# A minibinder against Pseudomonas ribosome modulation factor

A tryptophan in a loop of Pseudomonas ribosome modulation factor offered its broad indole ring to three neighbouring side chains of a 93-residue helical minibinder. Beside it lay a helical surface bearing a second tryptophan and an arginine. All structures and binding effects described here were inferred by computation, and none was observed in an experiment.

Target: MAVDLPIPAPSGFDCWNRSLQGAFKKGVLAFLDGKPVSDCPYRDKRKDDGRLSWSRSYITAWHSGYQHCQRQQEAASE

Starting binder: SSSKSKNKEKVKRIIRSLAKAVIARIANGASIRATVRAFLRALRKIAGNLDYDEVYNMVQILYFAYQESPEAYEQALDQLVELIQEEVEKELG

Predicted structure:
Amino acid sequence: MAVDLPIPAPSGFDCWNRSLQGAFKKGVLAFLDGKPVSDCPYRDKRKDDGRLSWSRSYITAWHSGYQHCQRQQEAASE
Amino acid sequence: SSSKSKNKEKVKRIIRSLAKAVIARIANGASIRATVRAFLRALRKIAGNLDYDEVYNMVQILYFAYQESPEAYEQALDQLVELIQEEVEKELG
């Protein structure tokens, strides 16, 4: 059902669509690889023509995965 | 001008309050899909071109953040509010 994560899956994650789960996972992996938040691969490709796209949610999912993993590591270090 | 800036801030506060109510309903067991549809209906007059799938995805992320921490919730809430505010500003011209 859900994509594999190297961390426990958050509550309700299995209800997200597969692409959103993938974006979250990439954020988790980027944090674990020591990459900065500027490494997010998702961009609104239609921003210059004034149209919004669903990539905003993928950007947000990526950041959520990155920060989720960061918070778990910070909690474990306390 | 001061009037335009105050109107933008007033609209932003309204959007934020509505989004918080969405999360409160979901936290109390409401269907996410039904709650997002109601949210979009409430916004139709000021942001009628919002994409259901995008808002649904953002609300899912927001609810996840709500369960994680107050800081995560506020950050995700800011993102949803900005998404909606951008559409409001497009429709106002």

The binder's helix 3 lay across the site, from target Trp54 past Trp16 to His68, with helix 4 alongside. Each mutant was made from, and compared with, the working design, meaning the best sequence up to that point.

## The faces of helices 3 and 4

Think of Leu83Ile as a large downgrade to predicted binding. Binder Leu83, on helix 4, had rested against target Arg56, and the mutant could not be placed reliably on the target. Isoleucine branches closer to the backbone than leucine, which may have spoiled the fit, though no dependable structure showed how.

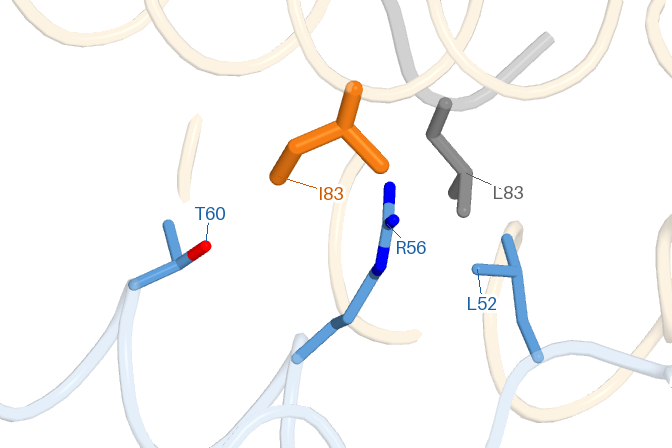
Leu83Ile near target Leu52, Arg56 and Thr60, with the old side chain gray, the new one orange and target residues blue. Each close-up shows one of several predicted models, with close polar atoms joined by dashes; some don't hold up in repeat predictions, and the text doesn't count them.

In this binder, Met58Ser + Phe64Met + Lys90Asn sharply reduced predicted binding. Binder Met58 had covered target Arg56, Ser57 and Thr60, while Phe64 sat among target Pro10, Trp16, Phe24, Ser64 and His68. Binder Lys90 had hydrogen-bonded to the backbone of target Gly50. The complex became uncertain, and the loss could not be assigned to any one mutation.

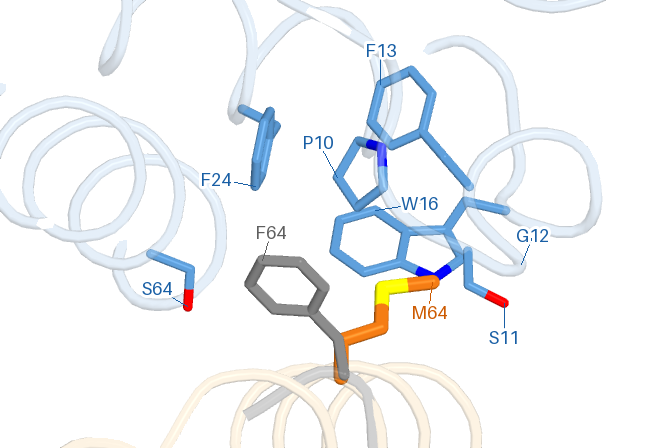
Phe64Met, laid onto the earlier design's pose, near target Pro10, Trp16, Phe24 and Ser64.

Consider Phe64Leu. It was predicted to hurt binding badly, and no clear binding mode emerged. Leucine kept this helix 3 position hydrophobic but removed the ring. A pocket lined by the target's proline and aromatic residues probably needed the size and flat face of phenylalanine.

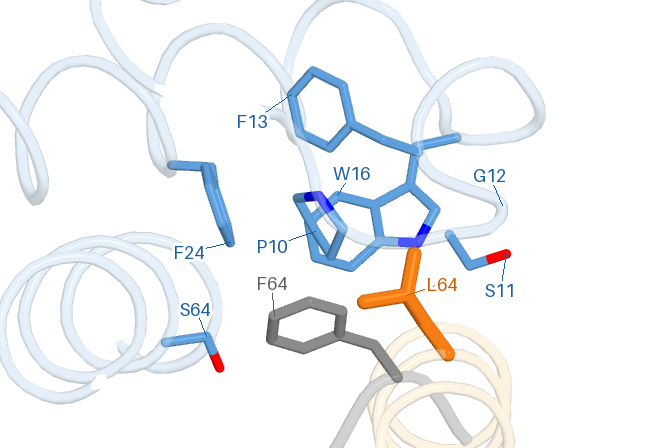
Phe64Leu beside target Pro10, Trp16, Phe24 and Ser64.

Glu54His + Asn57Leu + Glu86Tyr amounted to a large predicted downgrade. Binder Glu54 had hydrogen-bonded to target Ser57 and the Arg56 backbone, Asn57 to target Asn17 and Ser57, and Glu86 had formed a salt bridge with target Arg56. Replacing these polar groups together may have cost the binder its register, since its position could no longer be defined.

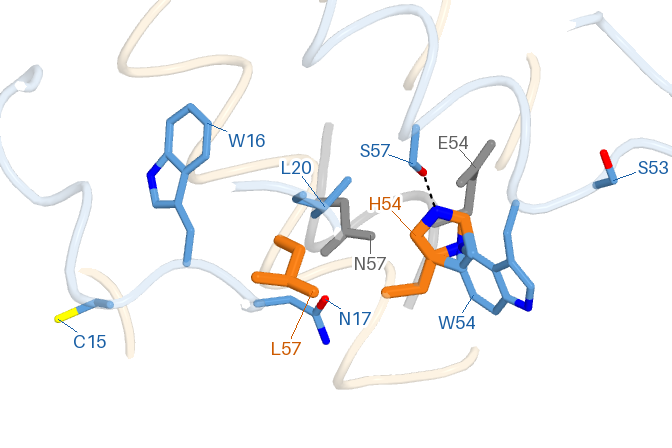
Asn57Leu and Glu54His near target Asn17, Leu20, Trp54 and Ser57.

In this binder, Gln67Tyr greatly reduced predicted binding. Binder Gln67, near the end of helix 3, had only grazed target Ser11, yet the mutant yielded no trustworthy complex. So slight a contact did not explain the result. The starting sequence remained the working design.

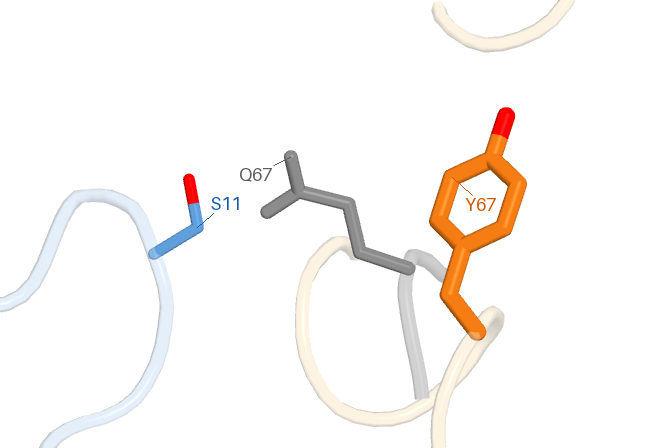
Gln67Tyr beside target Ser11.

## The middle of helix 3

Take Met58Phe. It was predicted to help binding, and it became the working design. The ring kept methionine's contacts with target Arg56 and Ser57 and exchanged Thr60 for Trp54, plausibly because a rigid aromatic face suits both an indole and an arginine. The binder shifted: its Val55 reached target Trp54, Asn57 settled against target Asn17, and Ile61 met target Leu20. Binder Glu54 lost its hydrogen bonds, a cost the new packing seemed to outweigh.

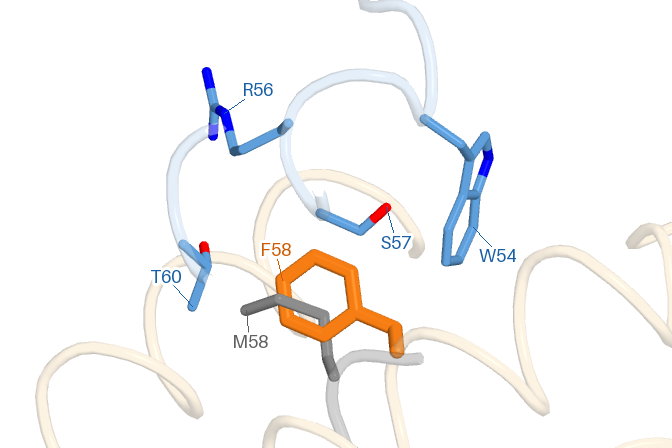
Met58Phe among target Trp54, Arg56, Ser57 and Thr60.

Think of Gln60Met as roughly neutral for predicted binding. Both side chains lay against target Trp16, so the amide appeared dispensable. Binder Ile61 gained contact with target Ser57, while binder Asn57 and Phe58 lost packing with target Asn17 and Arg56, respectively. The working design kept its glutamine.

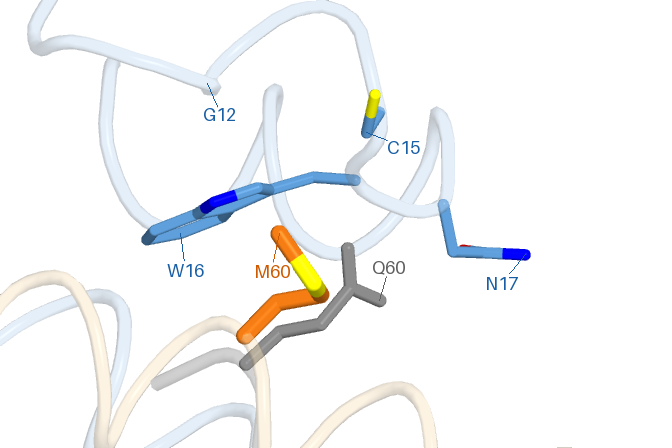
Gln60Met beside target Cys15, Trp16 and Asn17.

## Around target Trp54 and the flanks of the site

In this binder, Glu54Asp + Gln60Met + Leu83His cut predicted binding severely, leaving the complex unresolved. Binder Glu54 had touched target Trp54, and Leu83 now lay among target Leu52, Trp54 and Arg56. Gln60Met had been harmless alone, which cast suspicion on the other two. A polar imidazole might have suited leucine's niche poorly, but that change was not isolated.

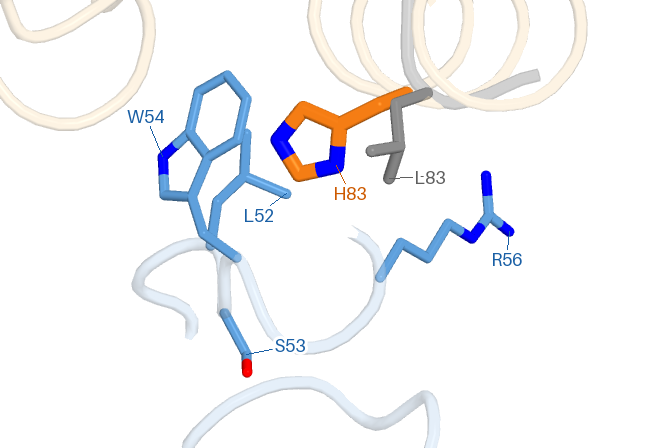
Leu83His near target Leu52, Trp54 and Arg56.

Consider Val55Tyr + Gln60Val + Gln75Leu. The combination was predicted to hurt binding badly. Binder Val60 still met target Trp16, but Tyr55 did not keep valine's contact with target Trp54, and binder Leu80 lost that ring too. Binder Leu75 gave up a marginal contact with target Gln67. Poorer coverage of Trp54 was a plausible cause, although no single mutation could be blamed.

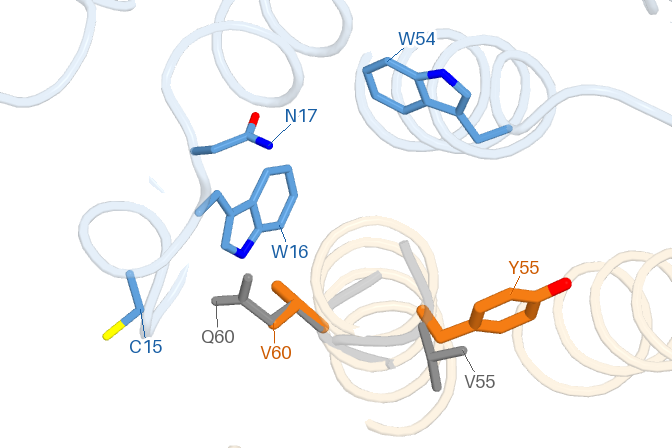
Gln60Val and Val55Tyr near target Cys15, Trp16, Asn17 and Trp54.

Glu54Val + Ser69Gln + Lys90Leu counted as a large predicted downgrade, with no reliable placement of the binder. Its Glu54 had adjoined target Trp54, and Ser69, in a loop, had brushed target Arg71. Binder Lys90 had lain along target Arg51 and formed a salt bridge with Asp49. Leucine would relieve the like-charge encounter with Arg51 but forfeit the bridge, one of several possible costs.

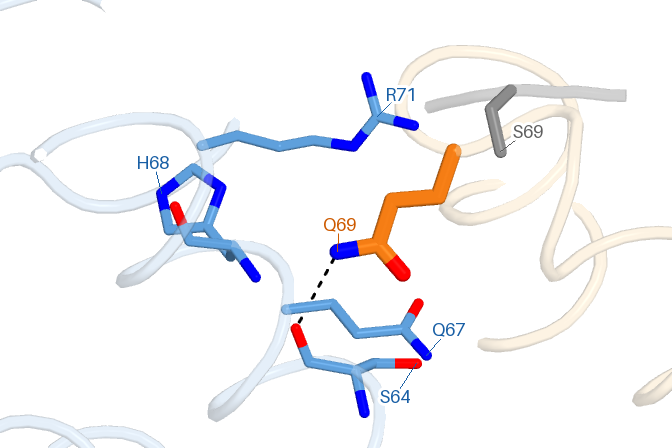
Ser69Gln near target Gln67, His68 and Arg71.

In this binder, Leu83Lys reduced predicted binding. The lysine still touched target Leu52 and Trp54 and added a hydrogen bond to the Leu52 backbone, but it lost leucine's contact with target Arg56. Binder Leu80 also left Trp54. A positive charge beside the arginine was probably unwelcome, and the poor showing of isoleucine suggested that leucine's shape mattered as well.

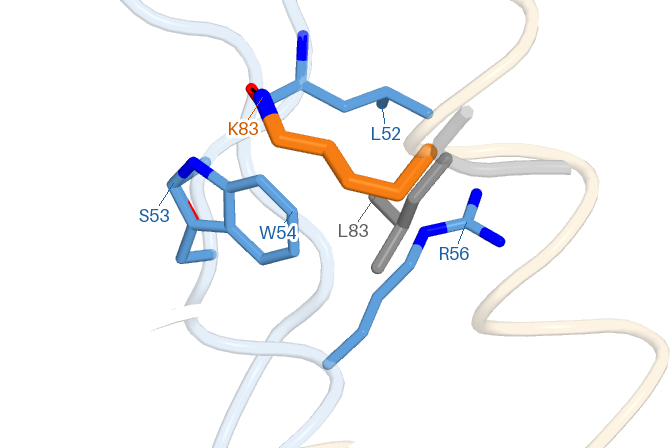
Leu83Lys beside target Leu52, Trp54 and Arg56.

Take Glu54Arg + Gln60Ile + Glu87Asp. Together they were predicted to hurt binding. Binder Arg54 kept contact with target Trp54 but brought a like charge close to target Lys47, while Ile60 stayed against target Trp16. Binder Asp87 retained salt bridges to target Lys47 and Arg51 and added a hydrogen bond to Trp54. Elsewhere, binder Gln79 and Glu82 lost their polar links to target Arg56. Those losses and the repulsion may have outweighed any gain.

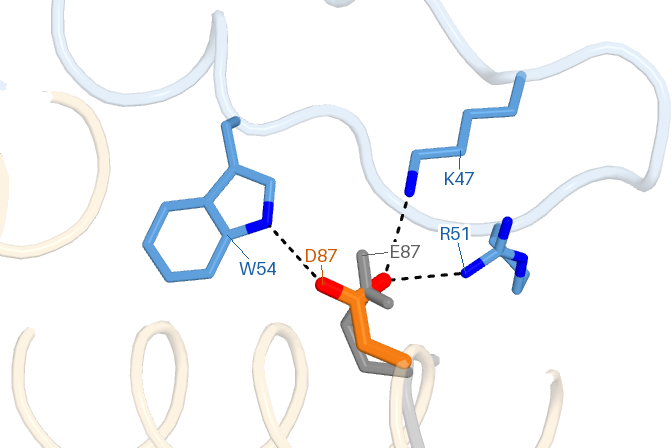
Glu87Asp with target Lys47, Arg51 and Trp54.

## The edge at target His68 and Arg71

Think of Ser69Tyr as a downgrade to predicted binding. Where serine had scarcely reached target Arg71, tyrosine lay against target Gln67, His68 and Arg71 and hydrogen-bonded to His68. However, binder Glu68 lost its own hydrogen bond to His68 and its packing with Arg71, though its backbone now bonded to that arginine. The ring seemed to displace a useful arrangement instead of adding to it.

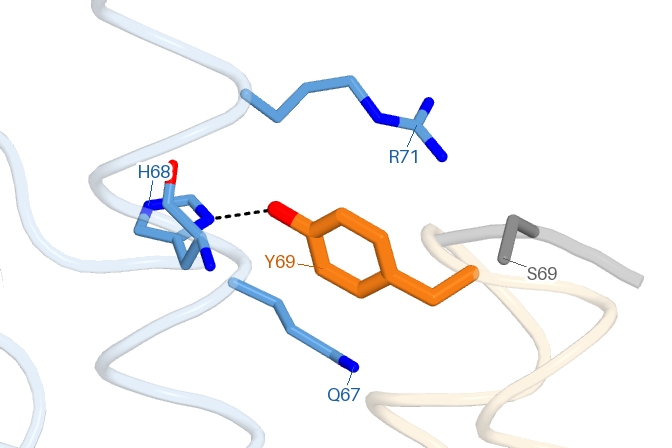
Ser69Tyr against target Gln67, His68 and Arg71.

In this binder, Phe64Tyr + Gln75Leu + Glu86Gly greatly reduced predicted binding. Binder Tyr64 kept phenylalanine's neighbours and added hydrogen bonds to target His68 and Arg71, while Leu75 made no lasting contact. Gly86 gave up a salt bridge to target Arg46 and packing with target Leu52, and binder Phe58 and Gln79 lost touch with target Arg56. Glycine also tends to destabilize helices, so the fault did not necessarily lie with tyrosine.

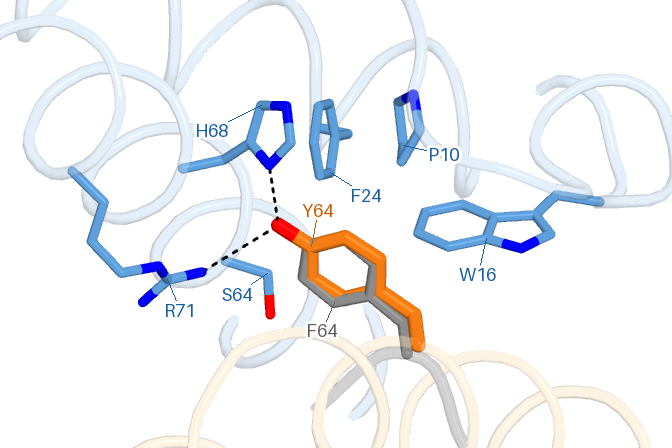
Phe64Tyr among target Pro10, Trp16, Phe24, His68 and Arg71.

## From target Trp16 to the Arg51 loop

Consider Ile61Leu. It was predicted to help binding and joined Met58Phe in the working design. At the centre of helix 3, leucine kept isoleucine's contacts with target Trp16, Leu20, Thr60 and Ala61 and also reached Ser57. Branching farther from the backbone probably let it fill this hollow better. Binder Gln79 moved its hydrogen bond from target Arg56 to Thr60, Glu86 formed a salt bridge with Arg56, and Val55 slipped off target Trp54.

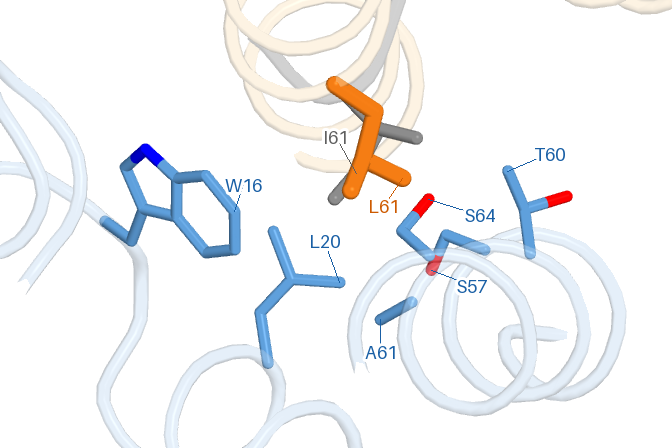
Ile61Leu among target Trp16, Leu20, Ser57, Thr60 and Ala61.

Glu54Asp + Gln60Met + Gln79Glu came out as a predicted upgrade, and all three were carried forward. Binder Glu79, on helix 4, kept the hydrogen bond to target Thr60 and took over the Arg56 salt bridge from binder Glu86. Binder Asp54 and Met60 stayed against target Trp54 and Trp16, respectively, but lost hydrogen bonds to target Ser57 and the Cys15 backbone. Binder Val55 and Leu80 regained Trp54, and Ile32 reached Cys15. The new charge pair was an attractive but unisolated explanation. The result also strengthened the suspicion that Leu83His had harmed the earlier mutant containing Asp54 and Met60.

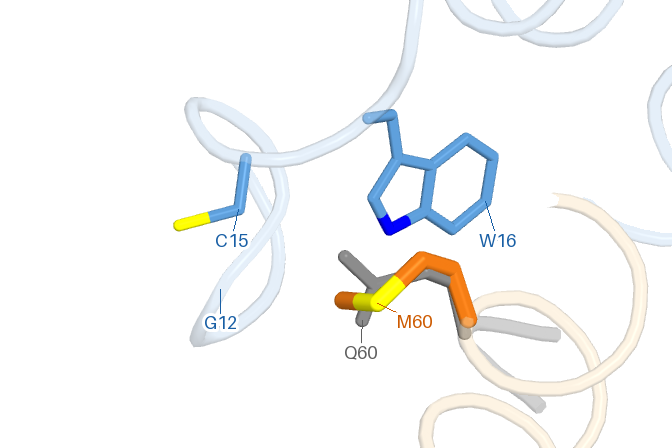
Gln60Met beside target Gly12, Cys15 and Trp16.

In this binder, Leu50Gln + Ile84Val + Glu86Gln + Glu87Asp boosted predicted binding, and the set was retained. Binder Gln50, in a loop, largely withdrew from target Trp54, while the smaller Val84 stayed against it. Binder Gln86 preserved glutamate's packing with target Arg51 and Leu52 and its hydrogen bond to the Leu52 backbone, neither of which required a charge. Binder Asp87 lost the bridge to target Lys47, kept that to Arg51 and hydrogen-bonded to Trp54, and Lys90 gained packing with target Asp49. The indole hydrogen bond may have helped, but it had also appeared in a poorer mutant, so the credit stayed with the group.

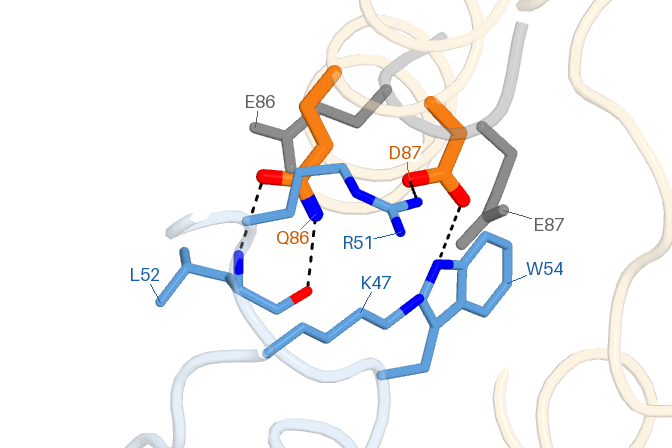
Glu86Gln and Glu87Asp near target Lys47, Arg51, Leu52 and Trp54.

## The whole interface

That last mutant was the best design overall, with a confidently modelled interface and far better predicted binding than the start. It carried Leu50Gln + Glu54Asp + Met58Phe + Gln60Met + Ile61Leu + Gln79Glu + Ile84Val + Glu86Gln + Glu87Asp.

Final binder: SSSKSKNKEKVKRIIRSLAKAVIARIANGASIRATVRAFLRALRKIAGNQDYDDVYNFVMLLYFAYQESPEAYEQALDELVELVQQDVEKELG

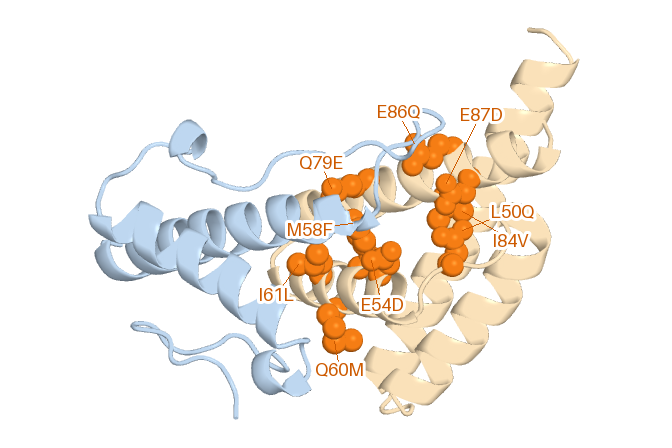
The final complex, with the target pale blue, the binder pale orange and side chains that differ from the start shown as orange spheres.

The predictions favored a hydrophobic ridge on binder helix 3: phenylalanine at 58 against target Trp54 and Arg56, leucine at 61 between target Trp16 and Leu20, and phenylalanine at 64 beside target Pro10 and Phe24. Binder position 60 accepted glutamine or methionine. Target Trp54 was further enclosed by binder Val55, Leu80, Leu83 and Val84, with leucine preferred to every alternative tried at 83.

Around this core, the favored design used matched polar partners, although their individual contributions were not isolated. Binder Asn57 met target Asn17, Glu68 met target His68 and Arg71, Glu79 met target Arg56 and Thr60, Asp87 met target Arg51 and Trp54, and Lys90 met target Asp49. The predictions argued against removing the ring at binder position 64, placing tyrosine at 67 or 69, and probably against positive charge near target Lys47 or Arg56. Extra hydrogen bonds did not ensure better predicted binding when established contacts were lost.